User: The target is the ribosomal protein L7Ae-like RNA K-turn-binding protein from Pectinatus.

Target sequence: MLDNKQQRLANLLSMASRANKIISGDFAISKAVAAGGVKLLLVAGDIASSTSLEYREIASKYRIPLIILEIDKHNLGYCIGKNERAAVAVCDEGFAEALKKILE

Starting minibinder: SILDKLLNAISKGNPASFLGYFILLADEGATDEDLDKIVEAISSISKESVKKFADTLKDFLAPFDDDKNESFNKSFKKPKKAGKKLLKKLEKKL

Folding the sequences together gives this model.
Amino acid sequence: MLDNKQQRLANLLSMASRANKIISGDFAISKAVAAGGVKLLLVAGDIASSTSLEYREIASKYRIPLIILEIDKHNLGYCIGKNERAAVAVCDEGFAEALKKILE
Amino acid sequence: SILDKLLNAISKGNPASFLGYFILLADEGATDEDLDKIVEAISSISKESVKKFADTLKDFLAPFDDDKNESFNKSFKKPKKAGKKLLKKLEKKL
């Protein structure tokens, strides 16, 4: 169950996904990060510590902002029309700024 | 400023890239002057750009016409209002 803030976050992620500005899947995210263009990494709140550390290391290496969400991997996947997703990459400055604003 | 970032995104010609900044601007309270500047920037690219951006706005607004998306409408009330105004202004340019 999502509160109003987290529901707005989910709806904005859904919008960004419809605009083709979201990348998900560990391999696809790693590839996109290495190629440049990732503006924000969002990580589900319920993933294993080792997986969370991997994303933190990638974000640090490539100087990408990373936020750990309160929503779980099921809801993160659901809002972008996918199965469970540990993380998503936001590939648009405008959507990244809008998402960060919600999460302040 | 959010408007400056939005106008810069418009100048790159990809309509999907302006939506995030538009949502931010609308949440702050987009003025008619802000919307007129956005229309001017889009129009100055080309008449084709006016149609592309209008179509992108229609796609953005489409979920608001479905009452089943009550959460979505609640989340984006200000962007919905500003988006409808902007769409109206863009359609006048076509």

Reply: Every structure and effect described here comes from computational prediction, with nothing measured in a lab.

User: What does Ala16Leu/Gly20Ser do to the starting binder?

Reply: It is predicted to bind far worse. Both original residues sit on helix 2 and graze the target, Ala16 at Ala19, Lys21 and Phe95, and Gly20 at Gly94, Phe95 and Ala98. The variant has no reliable pose, so crowding by leucine or a poorly accommodated serine hydroxyl is only a guess. The starting design remains the template, the best design so far, on which each trial builds.

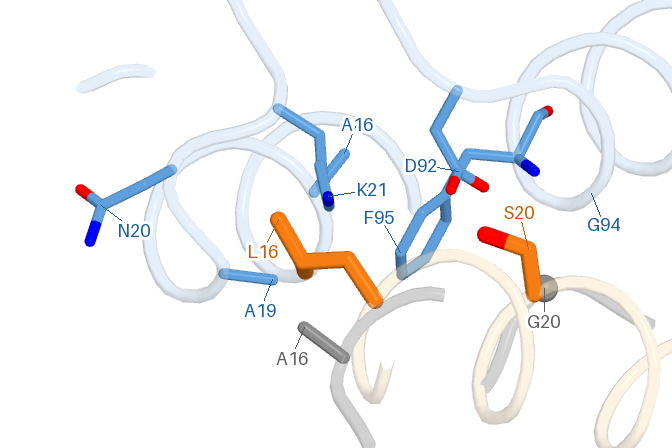
Ala16Leu/Gly20Ser on the template's pose, with old side chains gray, new ones orange and target residues, including Lys21 and Phe95, blue. Here and below, any dashes link polar atoms that lie close in one sampled model; the description keeps to bonds found in a majority of the models.

User: What about Phe72Gln/Ser75Trp, on helix 5?

Reply: This pair is predicted to destabilize the complex greatly and is dropped. In the template, Phe72 rests against target Asn11 and Met15, while Ser75 hydrogen-bonds to target Arg8 and Asn11. The variant cannot be placed with confidence. Glutamine may be too polar beside the methionine, or tryptophan too bulky to replace serine.

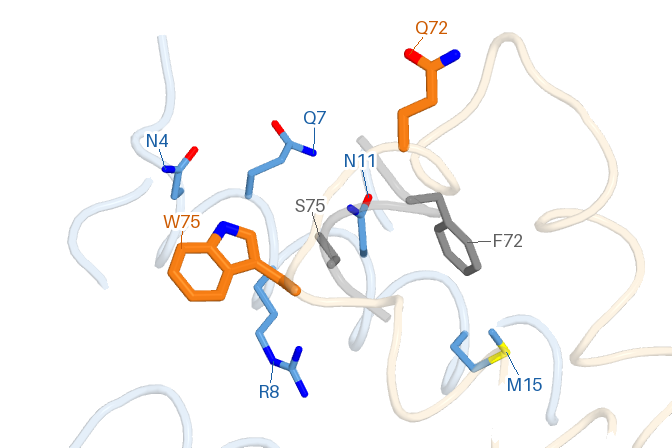
Phe72Gln/Ser75Trp on the template's pose, near target Arg8, Asn11 and Met15.

User: And Asp59Asn/Phe76Ile?

Reply: These substitutions are predicted to diminish binding sharply, so the template stands. Asp59, on helix 4, makes a backbone hydrogen bond with target Arg18, and the loop residue Phe76 lies against target Arg8, Asn11 and Leu12. No dependable pose emerges. Losing either a negative charge near the arginine or a broad aromatic surface could be responsible.

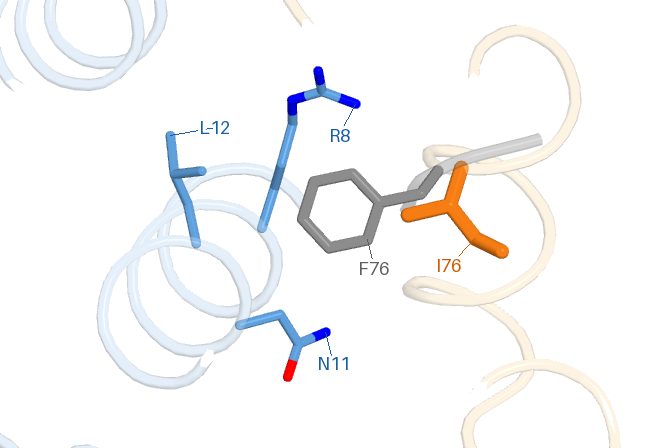
Phe76Ile on the template's pose, with target Arg8, Asn11 and Leu12.

User: How does Asp27Arg/Phe76Tyr fare?

Reply: It is predicted to bind much worse and is set aside. Asp27, on helix 2, forms a salt bridge with target Arg8, so arginine there would plausibly turn attraction into repulsion. Tyrosine also brings a hydroxyl into the Phe76 contact. The variant's placement is uncertain, and the two effects cannot be separated.

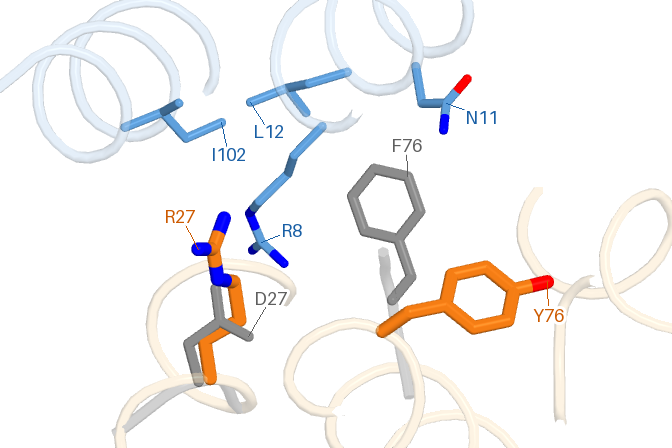
Asp27Arg/Phe76Tyr on the template's pose, beside target Arg8, Asn11 and Leu12.

User: What happens with Gly20Ala/Phe72Leu?

Reply: The pair is predicted to boost binding greatly and becomes the template. Ala20 settles against target Gly94 and Phe95, which glycine only brushes. Its methyl group may fill a small gap, and alanine also favors helices. Leu72 keeps the contact with target Asn11 but gives up Met15.

Elsewhere, binder Lys5 now leans on target Glu97 and binder Tyr21 hydrogen-bonds to it, while some packing against target Glu93 and Arg8 is lost. Neither substitution can be credited alone.

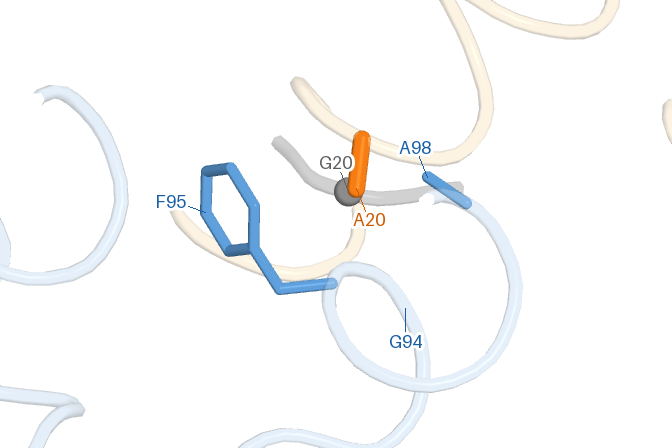
Gly20Ala with target Gly94, Phe95 and Ala98.

User: What does Lys5Glu/Ser17Glu do?

Reply: It is predicted to destabilize the complex severely and is not kept. Lys5, on helix 1, has a salt bridge with target Glu97, and Ser17, on helix 2, hydrogen-bonds to target Asp92 and the backbone of Gly94. The variant finds no convincing pose, probably because two new negative charges face an already acidic patch.

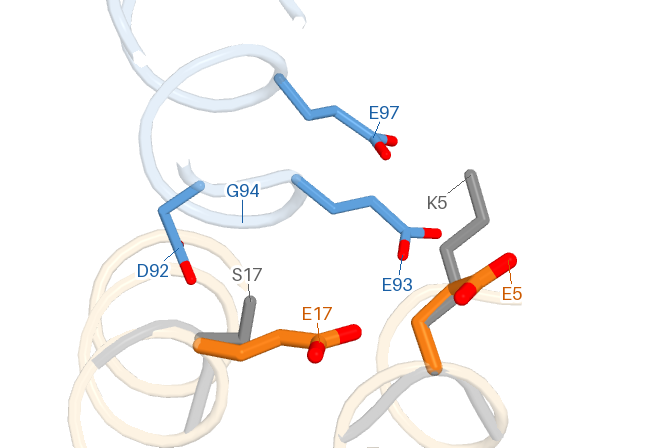
Lys5Glu/Ser17Glu on the template's pose, near target Asp92, Glu93 and Glu97.

User: How about Leu24Ile/Pro63Ser?

Reply: It is predicted to bind about as well as the template, which stays. On helix 2, isoleucine covers target Glu97, Ala98 and Lys101 just as leucine does. On helix 4, neither proline nor serine at 63 holds a lasting target contact. The hydrogen bond from binder Tyr21 to target Glu97 disappears at no evident cost.

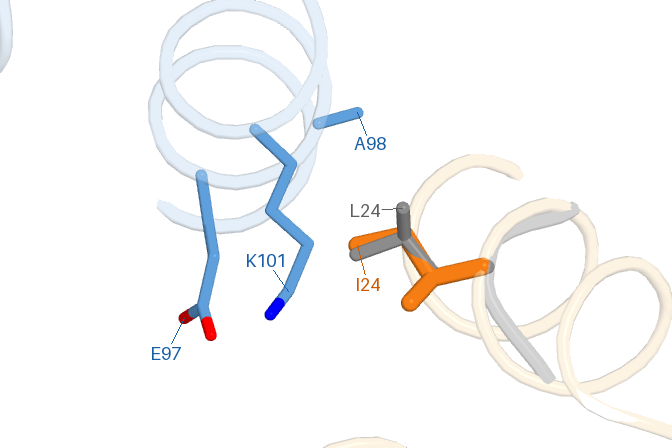
Leu24Ile with target Glu97, Ala98 and Lys101.

User: And Tyr21Asn/Phe76Tyr?

Reply: This variant is predicted to bind far worse and is discarded. Tyr21, on helix 2, lies across target Gly94 and Glu97, while binder Phe76 meets target Arg8, Asn11, Leu12 and Met15. There is no trustworthy new pose, but asparagine may be too short to cover that surface. Phe76Tyr again comes with a second substitution, so its own effect is unknown.

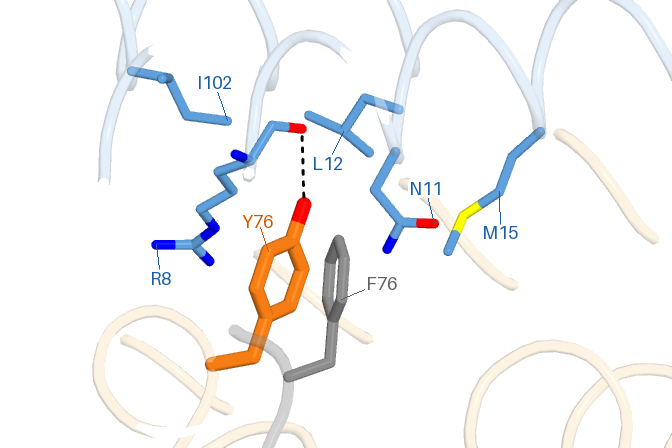
Phe76Tyr among target Arg8, Asn11, Leu12 and Met15.

User: What does Tyr21Leu do alone?

Reply: It is predicted to diminish binding greatly, so tyrosine stays. Leucine still touches target Gly94 and Glu97 but cannot make the hydrogen bond. Binder Lys12 gains a salt bridge with target Glu93, while binder Leu72 loses its contact with target Asn11, and binder Ser75 and Phe76 lose theirs with Arg8. Since Leu24Ile/Pro63Ser sheds the same hydrogen bond harmlessly, the ring may matter more, perhaps by setting how the whole binder sits.

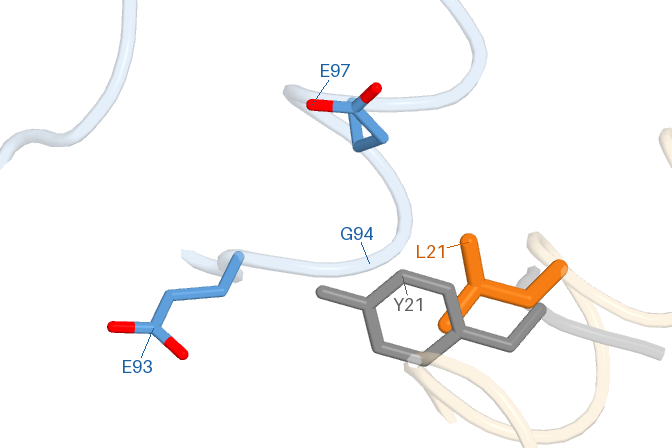
Tyr21Leu beside target Glu93, Gly94 and Glu97.

User: What about Ser75Asn?

Reply: This substitution is predicted to stabilize the complex and is carried forward. Asn75 retains serine's backbone hydrogen bond with target Arg8, packs against that residue and adds a hydrogen bond to target Gln7. Its neighbor Lys74 gains one to target Asn4. The slightly longer amide seems to reach polar partners without adding much bulk.

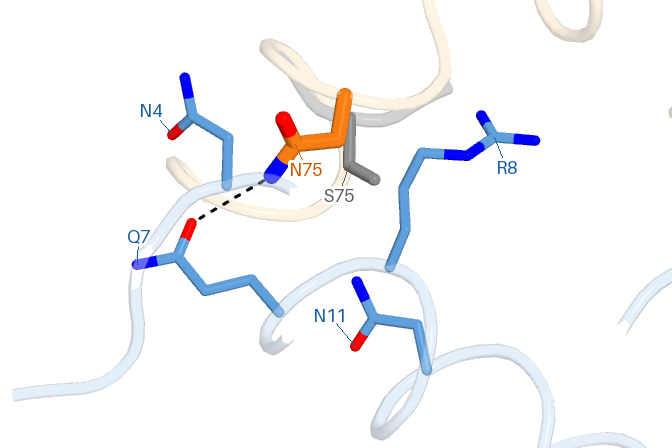
Ser75Asn with target Asn4, Gln7, Arg8 and Asn11.

User: How does Ala16Met/Ile23Glu compare?

Reply: It is predicted to bind much worse, leaving the template unchanged. Ala16 sits against target Lys21 and Phe95, and Ile23, also on helix 2, skims target Arg8, Leu12 and Met15. The variant's pose is unresolved. Methionine may overfill alanine's space, or glutamate may bury a charge beside the target's leucine and methionine.

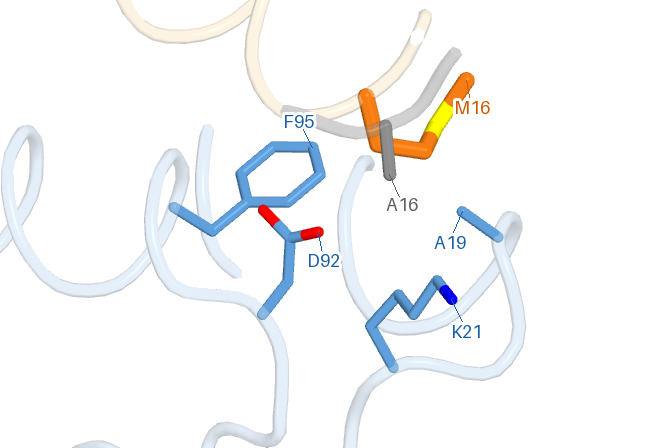
Ala16Met near target Ala19, Lys21, Asp92 and Phe95.

User: And Leu24Ile/Ser43Ala?

Reply: Predicted binding is essentially unchanged, and neither substitution is adopted. Ile24 keeps leucine's contacts with target Ala98 and Lys101 and adds Glu97, while binder Tyr21 again loses its hydrogen bond. Position 43, on helix 3, has no persistent target contact as either residue. Position 24 appears to accept both branched hydrophobic side chains.

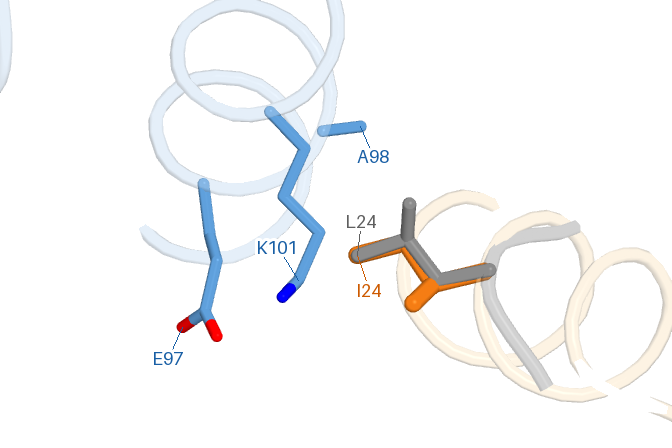
Leu24Ile beside target Glu97, Ala98 and Lys101.

User: What comes of Ser71Leu/Lys74Leu?

Reply: Together they are predicted to destabilize the complex greatly, and the template is retained. On helix 5, Ser71 lightly touches target Gln7 and Asn11, and Lys74 hydrogen-bonds to target Asn4. In the variant, Leu74 merely brushes target Gln7, and Leu71 meets target Tyr78, outside the usual site.

Binder Ile23 gains contact with target Leu12, but Asn75 loses its backbone bond with target Arg8, and Phe76 comes away from target Arg8 and Leu12. Two hydrophobic residues facing a polar patch may push the binder into a different position.

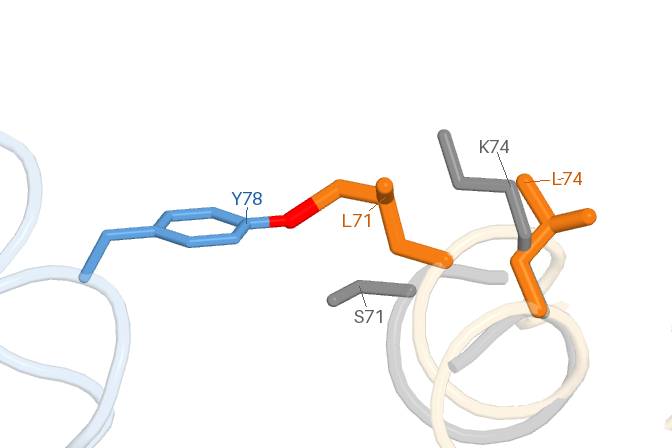
Ser71Leu/Lys74Leu near target Tyr78, with the template overlaid on the variant's pose.

User: What does Pro63Gln/Lys77Pro do?

Reply: It is predicted to bind better and becomes the template. Gln63 reaches target Arg18, where the template's proline has no steady hold. Binder Asp59 gains a salt bridge with that arginine, and binder Ile23 now rests on target Met15. Position 77, on helix 6, makes no stable target contact before or after. Glutamine's reach, which serine lacks, is a plausible explanation, but an indirect contribution from Pro77 cannot be excluded.

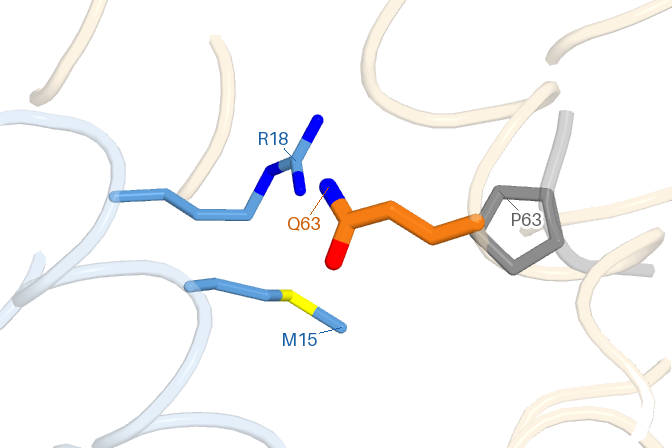
Pro63Gln with target Met15 and Arg18.

User: How about Ala16Tyr/Glu28Tyr?

Reply: This helix 2 pair is predicted to diminish binding sharply and is dropped. Tyr16 contacts target Ala19 and Lys21 but loses alanine's contact with Phe95. Tyr28 presses on target Lys101, which glutamate only grazes. Binder Ser17 loses its backbone bond with target Asp92, Asp59 its salt bridge with target Arg18, and Phe76 its contact with target Leu12. Such scattered losses suggest that added bulk unseats the binder.

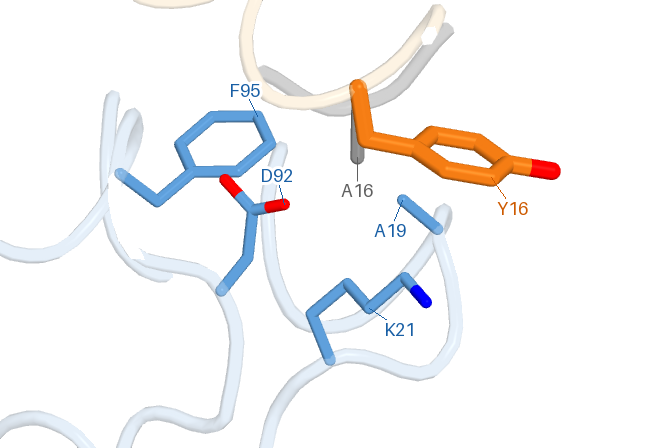
Ala16Tyr among target Ala19, Lys21, Asp92 and Phe95.

User: And Phe60Arg/Asn75Phe?

Reply: The variant is predicted to bind far worse, so the template holds. On helix 4, Phe60 covers target Met15, whereas Arg60 lies against target Arg18, bringing like charges together. Phe75 rests on target Asn4 and Gln7 without asparagine's hydrogen bonds. Binder Asp59, Ser71 and Phe76 also lose interactions with target Arg18, Asn11 and Leu12, respectively. Both repulsion and lost polar contacts may contribute.

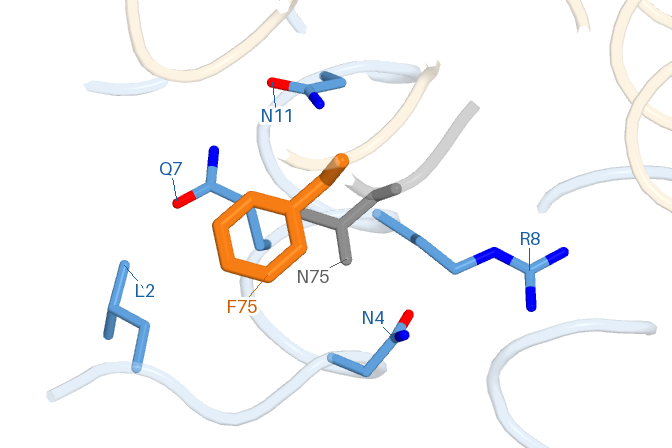
Asn75Phe near target Asn4, Gln7, Arg8 and Asn11.

User: Which design is best overall, and what does this target want from a binder?

Reply: The best carries Gly20Ala/Pro63Gln/Phe72Leu/Ser75Asn/Lys77Pro. It is predicted to bind far better than the start, with a confidently modelled interface.

Final sequence: SILDKLLNAISKGNPASFLAYFILLADEGATDEDLDKIVEAISSISKESVKKFADTLKDFLAQFDDDKNESLNKNFPKPKKAGKKLLKKLEKKL

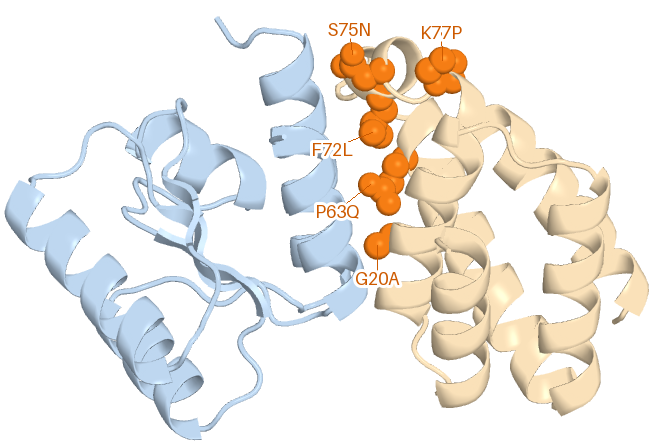
The final complex, with the target pale blue, the binder pale orange and side chains that differ from the start as orange spheres.

The predictions favor small residues where helix 2 meets target Phe95, with alanine at binder positions 16 and 20. Beside them, they favor tyrosine at 21 and either leucine or isoleucine at 24. The target's acidic patch suits positive or neutral polar partners: binder Lys5 for target Glu97, and binder Asn14 and Ser17 for target Asp92.

Along the target's first helix, they favor hydrophobic cover from binder Ile23 and Phe60 over target Met15, Leu72 against target Asn11, and Phe76 over target Leu12. Binder Asp27 and Asp59 pair with target Arg8 and Arg18, and binder Gln63 also reaches Arg18. On helix 5, the polar Ser71, Lys74 and Asn75 hydrogen-bond to target Asn11, Asn4 and Gln7, respectively.

The predictions argue against bulk at binder position 16, large hydrophobic residues at 71, 74 and 75, replacing Tyr21 or Phe76, and placing like charges opposite the target's arginines or acidic patch. Only Tyr21Leu and Ser75Asn are tested alone, so the other preferences are inferred from paired substitutions and modelled contacts.